# A nanobody at the surface of a GNAT acetyltransferase

The starting design is a nanobody (VHH) that rests all three of its binding loops, the CDRs, against a GNAT family N-acetyltransferase from Acidobacteriota.

Target sequence: MDALAYRNFASVPRAVNTFDELETARLRLRMFAPGDAFELSAITRDPKVMRYIGEGRPISAQETAANLDSIINAFRRRGFGRWAVIHKDSGRLIGYCGFSTGIPAAGVELAYMLARSFWGYGLATEAARACLRYGFEELRLSAISAITRPSNRRSRRVMEHLAMKFLCEKVYLSYDCVHYSIDRNDFTRDDSTYILHNSRMHDAPA

Starting nanobody: QVQLVESGGGLVQAGGSLRLSCAASGSTFSDYDVGWYRQAPGKQRELVAAILDFGSTYYADSVKGRFTLSRDNAKNTVYLQMNSLKPEDTAVYYCNVINYESYWGQGTQVTVSS

Co-folded model of the target and the binder:
């Protein structure tokens, strides 16, 4: 017995202009490419990195490649999404930072994941601050959310350093989660390095 | 406006398989986290499996290894492959966007006989 169900879902934003890179003091946040799958899989294989992501366990190289394909396609479709995070001094791909749209009630969500060897240097906060600025200034978002497990102290400290405020507890995928948010009017940019690149038009100052 | 249509339910013997479909019209389904839920008589609706906007999957412990989600973006459809079915899998199965609980469709009945 099959039934027809009708739902109204909030529209997902679409970017008018796409920059192909955001640059910070220590990082380059660039669009992902299919060739990134090998380096990304080295990160998603780490059980400590994946403890609070998805089902809380490492994923295979095949799963990582499929996730990467989805990230690339969503970025093409929307004009924004998750950036590959490149550590300038080492040249390494160390994770991702950017946006998800999967939960309509949460709107646009900030998401970040870094390789374990790059924890403790403020790099997640540096990447995420650049993404918040991009979301407010370029995407003209009114608010940005972040959702994590209560026990994910590292992620919560990043949210707190970004001046995101706790809103509520909610159940997500049968896990208890905490929901943080920041309104555009509460975002204060600082004088840290922030450079937007568009390879078709030469680099532009921030 | 999005229409979600569940289909593929039926009667099957224990150990058998069924494939459920959740087809959407209107919006791009791949922008959202989509879940399959089930509700047995006298019980609360529970999340069984989910596929996230970037392709990651979630499975409830009771179905891990037996159920597999997939997505066909060209058809705007999410599939739930259910293998090694047990009588306790008997329920009405629903699909919905995760945490969008304002209303539900009619669902599709799955009945697993012993």
């Amino acid at each position: 017995m099959d039934a027809l169900a009708y739902r109204n879902f909030a529209s997902v934003p679409r970017a008018v202009n796409t920059f192909d890179e955001l640059e910070t003091a220590r990082l380059r946040l660039r669009m992902f490419a299919p060739g990134d799958a090998f380096e990304l899989s080295a990160i998603t294989r780490d059980p400590k990195v994946m403890r609070y992501i998805g089902e809380g366990r490492p994923i295979s190289a095949q799963e990582t490649a499929a996730n990467l394909d989805s990230i690339i396609n969503a970025f093409r479709r929307r004009g924004f999404g998750r950036w590959a995070v490149i550590h300038k001094d080492s040249g390494r791909l160390i994770g991702y930072c950017g946006f998800s749209t999967g939960i309509p009630a949460a709107g646009v969500e900030l998401a970040y994941m870094l390789a374990r060897s790059f924890w403790g240097y403020g790099l997640a906060t540096e990447a995420a601050r650049a993404c918040l600025r991009y979301g407010f200034e370029e995407l003209r978002l009114s608010a940005i959310s972040a959702i994590t497990r209560p026990s994910n102290r590292r992620s919560r400290r990043v949210m707190e350093h970004l001046a995101m405020k706790f809103l509520c507890e909610k159940v997500y995928l049968s896990y208890d989660c905490v929901h943080y948010s920041i309104d555009r009017n509460d975002f204060t940019r600082d004088d840290s390095t922030y450079i937007l690149h568009n390879s078709r038009m030469h680099d532009a100052p921030a | 406006q999005v229409q979600l249509v569940e289909s593929g339910g039926g009667l099957v013997q224990a150990g058998g398989s069924l494939r459920l479909s959740c087809a959407a019209s209107g919006s791009t389904f791949s922008d959202y986290d989509v879940g399959w839920y089930r509700q047995a008589p006298g019980k609360q609706r529970e999340l069984v499996a989910a596929i996230l906007d970037f392709g990651s999957t979630y499975y409830a412990d009771s179905v891990k290894g037996r159920f597999t989600l997939s997505r066909d973006n060209a058809k705007n459809t999410v599939y739930l492959q259910m293998n090694s079915l047990k009588p306790e899998d008997t329920a009405v199965y629903y699909c919905n966007v995760i945490n969008y609980e304002s209303y539900w469709g009619q669902g599709t009945q799955v009945t697993v006989s012993s």

Numbering runs sequentially along each chain, with no antibody scheme. In CDR1, binder D31 forms salt bridges with target R14, R77 and R78, while binder Y32 lies against target F9, V12 and P104. CDR2 reaches target R82, G102 and L173. CDR3 also meets target L173 and, with the framework, lines the target's N-terminal stretch.

The structures are computer models, so every effect on binding is a prediction. Each trial modifies the reference, the best design so far, and is compared with it.

## Trial 1

Q: What follows from Y to S at position 32 and Y to T at position 58?

A: A large predicted loss. Binder Y32 covers target F9, V12 and P104 and hydrogen-bonds to the A10 backbone, while binder Y58 meets target L173 and S174. Serine and threonine keep a hydroxyl but probably cannot span these surfaces. The variant has no reliable pose to confirm this.

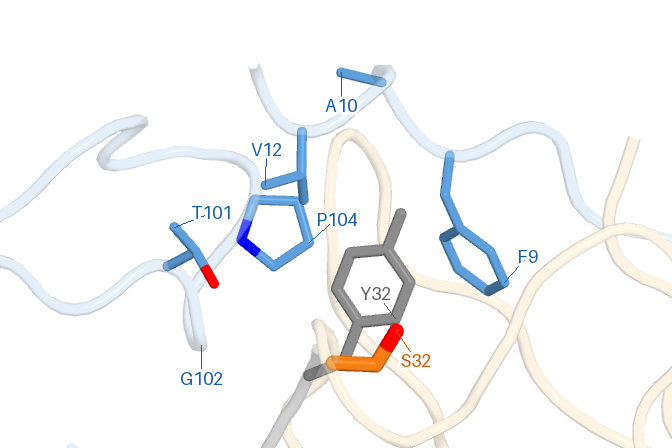
Y to S at position 32, overlaid on the reference pose near target F9, V12 and P104, with the old side chain gray, the new orange and the target blue. Only one of the repeated predictions is pictured each time, with dashes for its possible hydrogen bonds; only those that persist from model to model count as bonds in the text.

## Trial 2

Q: How does the design fare with D to T at position 33 and Y to S at position 100?

A: Predicted affinity falls sharply. In the reference, binder D33 sits against target G102 and hydrogen-bonds to Y172, and binder Y100 lies on target R7 and F9. Branching at 33 or losing the ring at 100 could be responsible, but the variant's placement is uncertain.

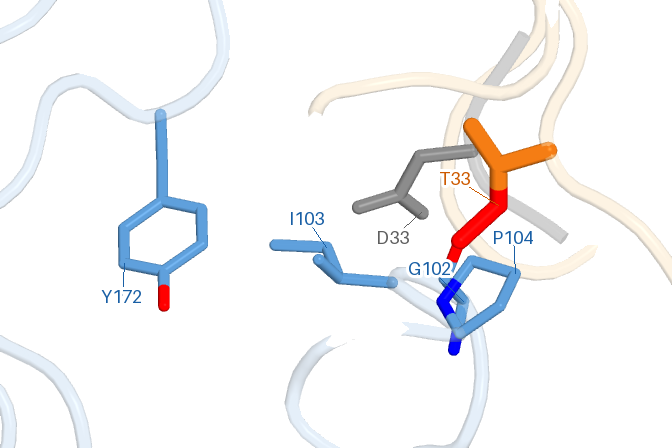
D to T at position 33, with target G102, P104 and Y172.

## Trial 3

Q: What about Y to F at position 32 with L to Y at position 52?

A: The predicted loss is large, and no dependable pose emerges. Phenylalanine keeps the ring at 32 but lacks a hydroxyl to offer the backbone of target A10. Tyrosine adds bulk where binder L52 meets target L173. This trial cannot separate their effects.

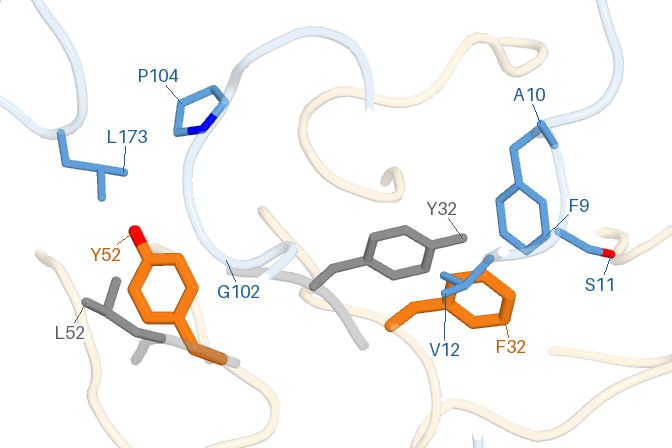
Y to F at position 32 and L to Y at position 52, with target F9, A10 and L173.

## Trial 4

Q: What do D to W at position 31 and F to H at position 54 do?

A: They bring a predicted loss. Tryptophan cannot supply the negative charge that pairs binder D31 with target R14, R77 and R78. Histidine offers target R82 a smaller, more polar ring. Either may matter, though the new contacts are unresolved.

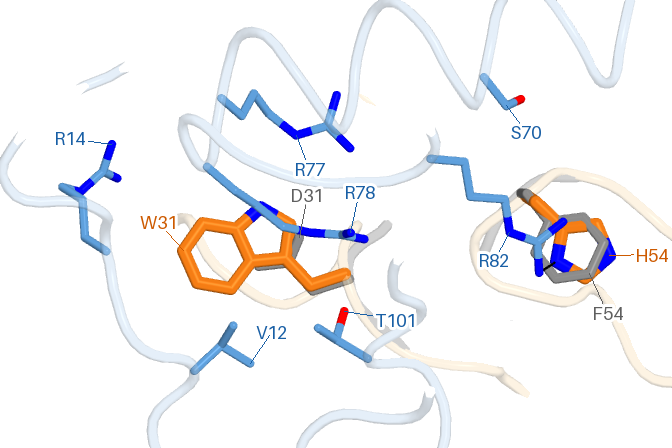
D to W at position 31 and F to H at position 54, with target R14, R77, R78 and R82.

## Trial 5

Q: What comes of Y to R at position 58 and Y to F at position 103?

A: Predicted affinity falls. A flexible, charged chain replaces the ring beside target L173, plausibly a poorer partner for leucine, and the ring on target Y6 and R7 loses its hydroxyl. With no trustworthy pose, the cause stays open. The starting design remains the reference.

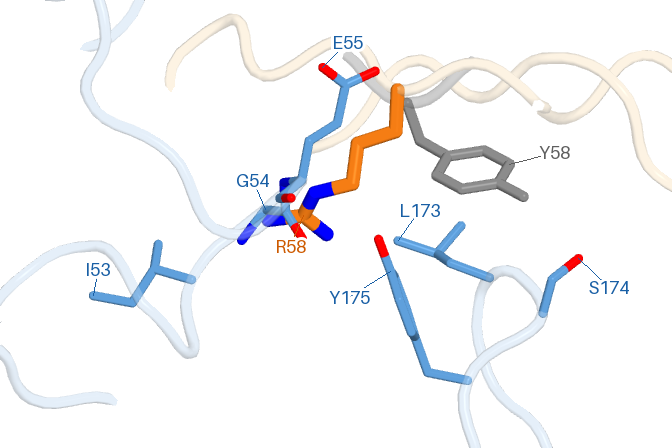
Y to R at position 58, overlaid on the reference pose near target E55, L173 and S174.

## Trial 6

Q: What happens with D to G at position 33 and N to D at position 99?

A: A predicted gain, and both replacements are carried forward. Glycine gives up the hydrogen bond to target Y172 but keeps the backbone pairing with target G102. Binder D99 loses asparagine's bond to the target V171 backbone and only grazes the surface.

Elsewhere, binder D53 gains a bond to the target G102 backbone and binder Y58 reaches target G54, although binder S56 loses its bond to target N67. Removing the side chain at 33 may let the loops settle, but neither replacement is tested alone.

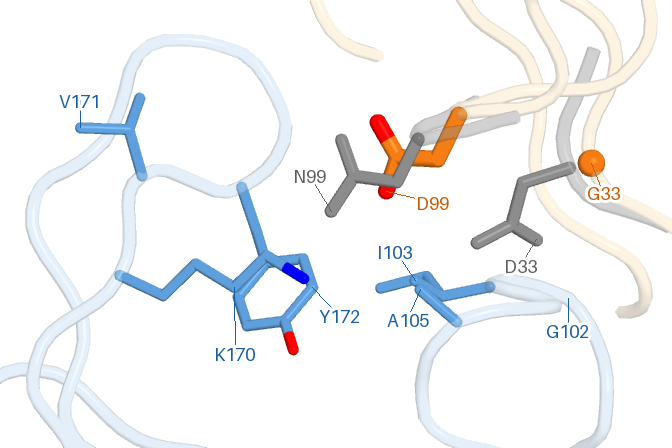
N to D at position 99 and D to G at position 33, with target G102, V171 and Y172.

## Trial 7

Q: What results from D to K at position 31, G to S at position 33 and F to W at position 54?

A: Predicted affinity falls steeply. Lysine puts positive charge where aspartate pairs with target R77 and R78, so repulsion is plausible. The other replacements add bulk beside target G102 and around target I71 and R82. The variant cannot be placed reliably, and no single replacement can be blamed.

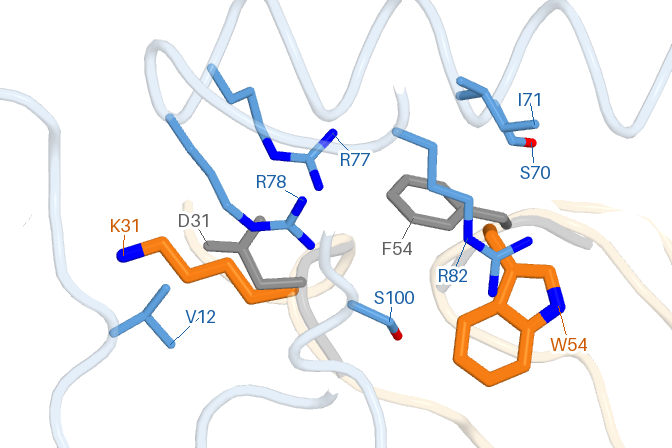
F to W at position 54 and D to K at position 31, with target I71, R77, R78 and R82.

## Trial 8

Q: How do Y to K at position 32, Y to D at position 59 and Y to L at position 100 play out?

A: As a large predicted loss, with the pose in doubt. The rings of binder Y32 and Y100 no longer flank target F9, and lysine brings charge to a largely nonpolar patch. Binder Y59 holds target E55 through its backbone, which aspartate could also do, though the acids might repel.

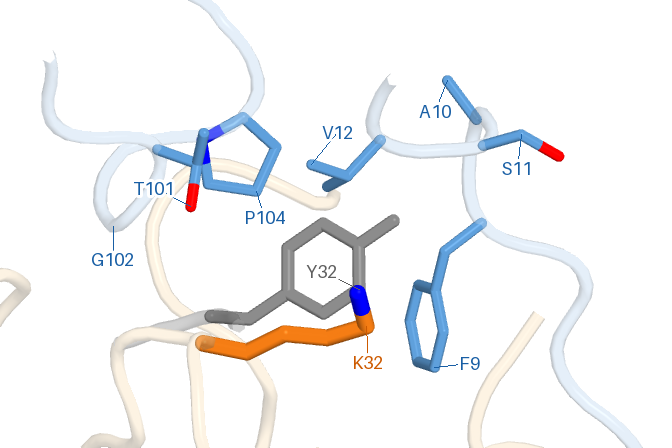
Y to K at position 32, overlaid on the reference pose near target F9, V12 and P104.

## Trial 9

Q: What is the effect of G to N at position 33 and F to N at position 54?

A: The pair gives a predicted loss. Binder N33 retains the backbone bond to target G102 and adds packing there. Binder F54 fits against target S70, I71, A74, R82 and S100, whereas N54 only brushes that area. Losing the broad aromatic face looks the likelier cause.

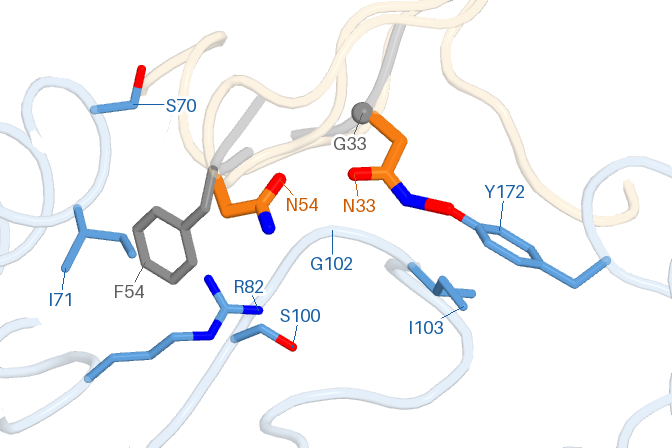
F to N at position 54 and G to N at position 33, with target I71, R82 and G102.

## Trial 10

Q: Where do T to K at position 57 and I to W at position 98 lead?

A: To a large predicted loss and a different pose. Binder position 57 skims target E55 either way. Binder I98 rests on target L173, but W98 lies against target T101 and P104 and bonds to the T101 backbone. The indole may be too big for the original fit.

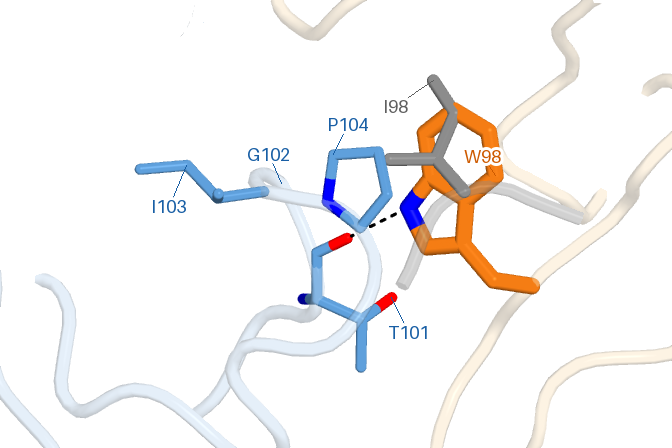
I to W at position 98 near target T101 and P104, with the old binder overlaid on the new pose.

## Trial 11

Q: What about D to T at position 53 and Y to F at position 59?

A: Predicted affinity falls a long way. Binder D53 hydrogen-bonds to the backbone of target T101 and G102, an arrangement that neutral, branched threonine may not reproduce. Position 59 bonds through its own backbone, which phenylalanine retains. That casts suspicion on 53, without a credible pose to check.

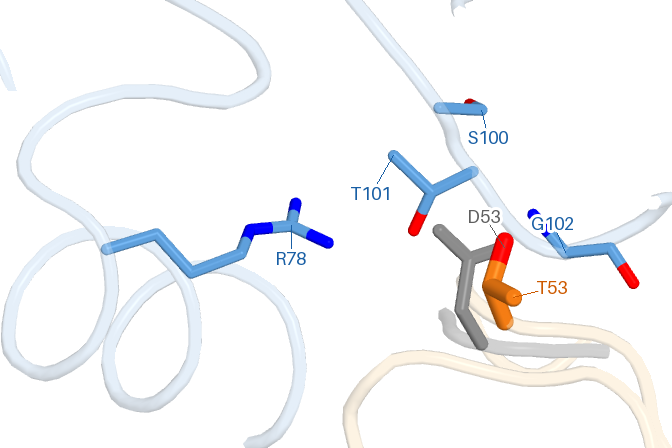
D to T at position 53, overlaid on the reference pose near target R78, T101 and G102.

## Trial 12

Q: What follows from Y to T at position 32 and D to L at position 99?

A: A heavy predicted loss, with no settled pose. Binder D99 has only glancing contact with target I103, A105 and Y172, whereas binder Y32 is well seated on target F9, V12 and P104. Removing the ring seems the stronger explanation, though leucine may contribute.

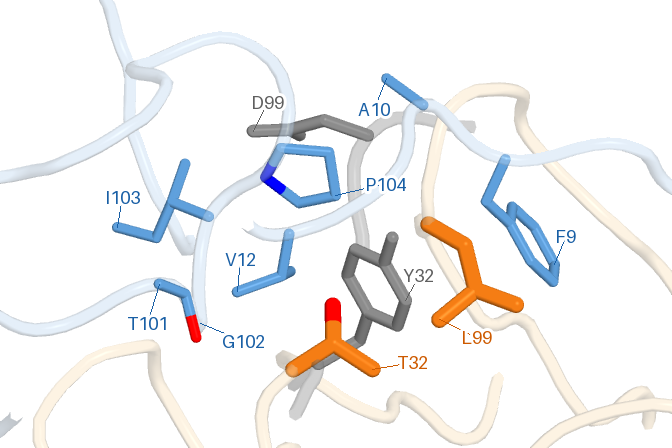
Y to T at position 32 and D to L at position 99, overlaid on the reference pose near target F9, I103 and P104.

## Trial 13

Q: How does the design fare with F to W at position 54 and S to M at position 56?

A: Predicted affinity rises, and this becomes the reference. Binder W54 keeps target I71 and R82 and reaches Y96. Binder S56 only grazes target N67, while the longer M56 lies against target G54. Binder K64 also gains a salt bridge with target E55.

The larger side chains probably fill this region better, though their shares are unknown. Tryptophan at 54 also appears in trial 7, so that loss more likely reflects its companions.

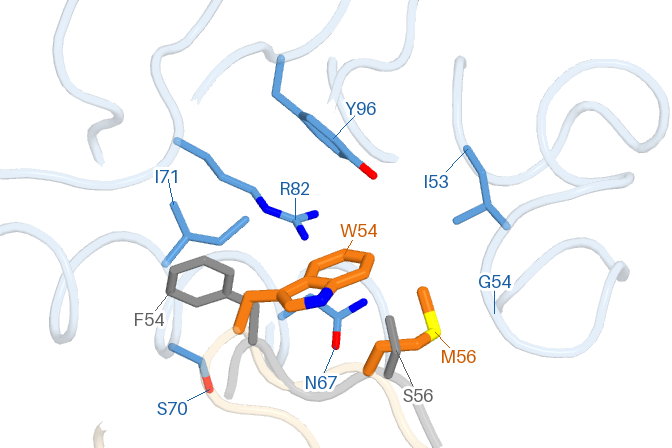
F to W at position 54 and S to M at position 56, with target G54, I71, R82 and Y96.

## Trial 14

Q: What do G to H at position 55 and Y to I at position 58 do?

A: They produce a large predicted loss. Binder H55 gains packing on target N67, but binder I58 keeps only target L173 and Y175, giving up G54 and E55. Binder D53 loses its bond to the target G102 backbone. Shorter reach at 58 or lost glycine flexibility at 55 may unsettle CDR2.

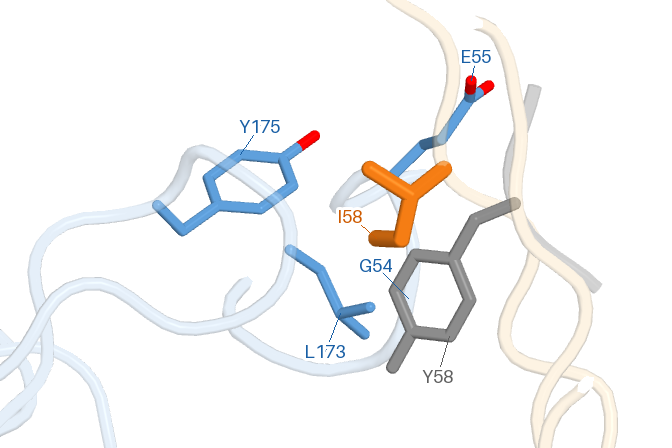
Y to I at position 58, with target G54, E55, L173 and Y175.

## Trial 15

Q: What happens with D to V at position 53, G to H at position 55 and T to R at position 57?

A: Predicted affinity falls sharply. Valine's side chain can form neither aspartate's salt bridge with target R78 nor its hydrogen bonds to target T101 and G102. Binder positions 55 and 57 scarcely meet the target in the reference, but larger residues could reshape the loop. The new pose is too uncertain to tell.

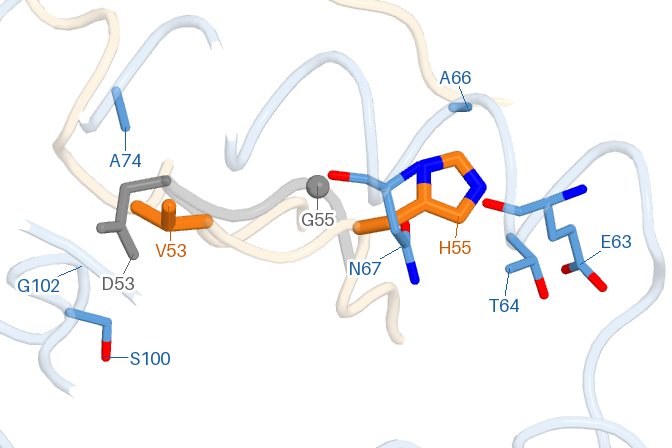
D to V at position 53 and G to H at position 55, overlaid on the reference pose near target N67, S100 and G102.

## Trial 16

Q: What comes of Y to F at position 32, Y to H at position 59 and Y to W at position 103?

A: Predicted affinity is essentially unchanged, and the reference stays. Binder F32 loses the bond to target A10 and packing on V12, but keeps target F9 and P104 and adds Y6. Binder H59 preserves the backbone bond to target E55, while binder W103 makes no lasting contact.

The hydroxyl at 32 appears dispensable here, which hints that tyrosine at 52 is the difficulty in trial 3, although the backgrounds differ.

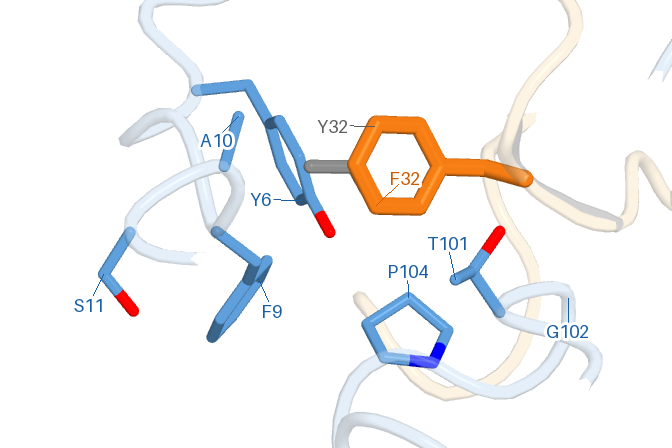
Y to F at position 32, with target Y6, F9, A10 and P104.

## Trial 17

Q: What results from T to I at position 28, A to V at position 50 and I to V at position 98?

A: A predicted gain, and all three enter the reference. Binder V50 presses against target L173, which alanine hardly reaches, and the smaller binder V98 keeps its contact with that leucine. Position 28 has no stable contact before or after.

A snugger nonpolar fit is plausible but not isolated. The binder's framework also gains contacts with target S70 and N73, while binder D31 loses its salt bridge with target R77.

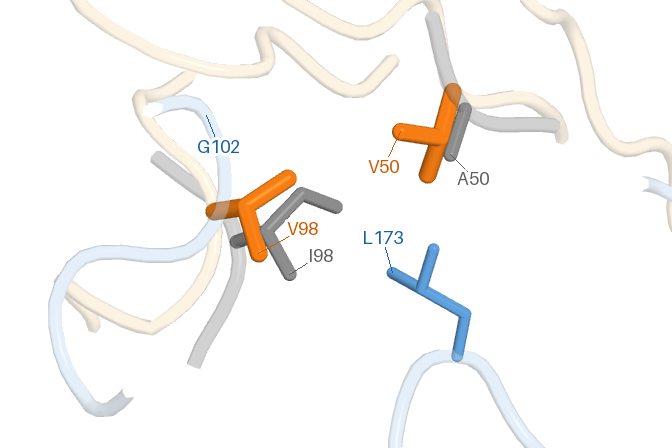
I to V at position 98 and A to V at position 50, with target G102 and L173.

## Trial 18

Q: What is the effect of S to Y at position 30 and G to T at position 55?

A: The predicted loss is large. Binder Y30 lies on target N73 and R77, and binder T55 reaches target I59. However, binder D53 switches its salt bridge from target R78 to R82 and loses its bonds to the target T101 and G102 backbone. The added bulk may pull D53 out of position.

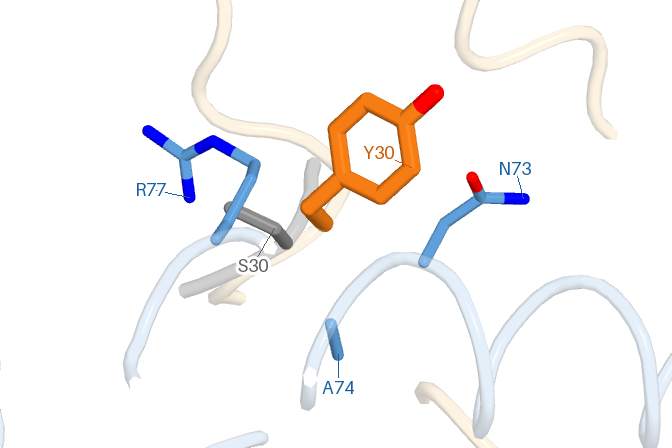
S to Y at position 30, with target N73, A74 and R77.

## The resulting design

The best design comes from trial 17: QVQLVESGGGLVQAGGSLRLSCAASGSIFSDYGVGWYRQAPGKQRELVAVILDWGMTYYADSVKGRFTLSRDNAKNTVYLQMNSLKPEDTAVYYCNVVDYESYWGQGTQVTVSS

It carries I28, G33, V50, W54, M56, V98 and D99. Together they give a large predicted gain over the start, with a confidently modeled interface.

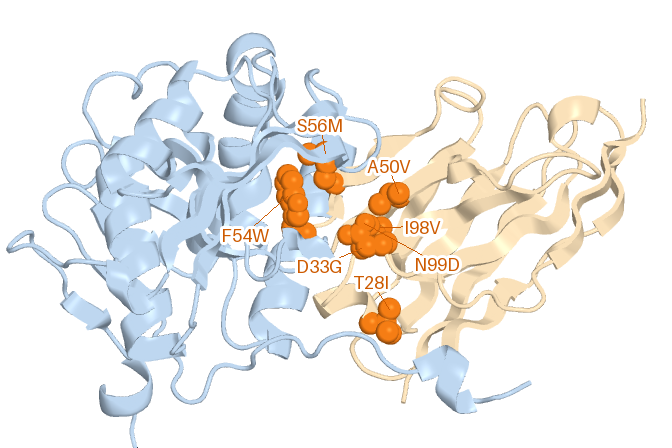
The whole final complex, target pale blue and binder pale orange, with side chains that differ from the start as orange spheres.

## What this target wants from a binder

Because replacements come in groups, preferences at single positions are inferences. The predictions favor aspartate at binder positions 31 and 53, facing target R14 and R78, with D53 also gripping the target T101 and G102 backbone. Glycine at 33 suffices for backbone pairing there, and its companion D99 ends up against target P104 and A105.

They also favor aromatic rings at binder positions 32 and 100 around target F9, tryptophan at 54 against target I71, R82 and Y96, and methionine at 56 beside target G54. Target L173 is best matched by binder Y58 and the modest aliphatic side chains V50, L52 and V98.

The predictions argue against removing those acids, trading the rings for small or charged residues, or putting bulky aromatics at 52 and 98. They also favor keeping glycine at 55: every variant that replaces it shows a large predicted loss, even when the new side chain makes contacts of its own.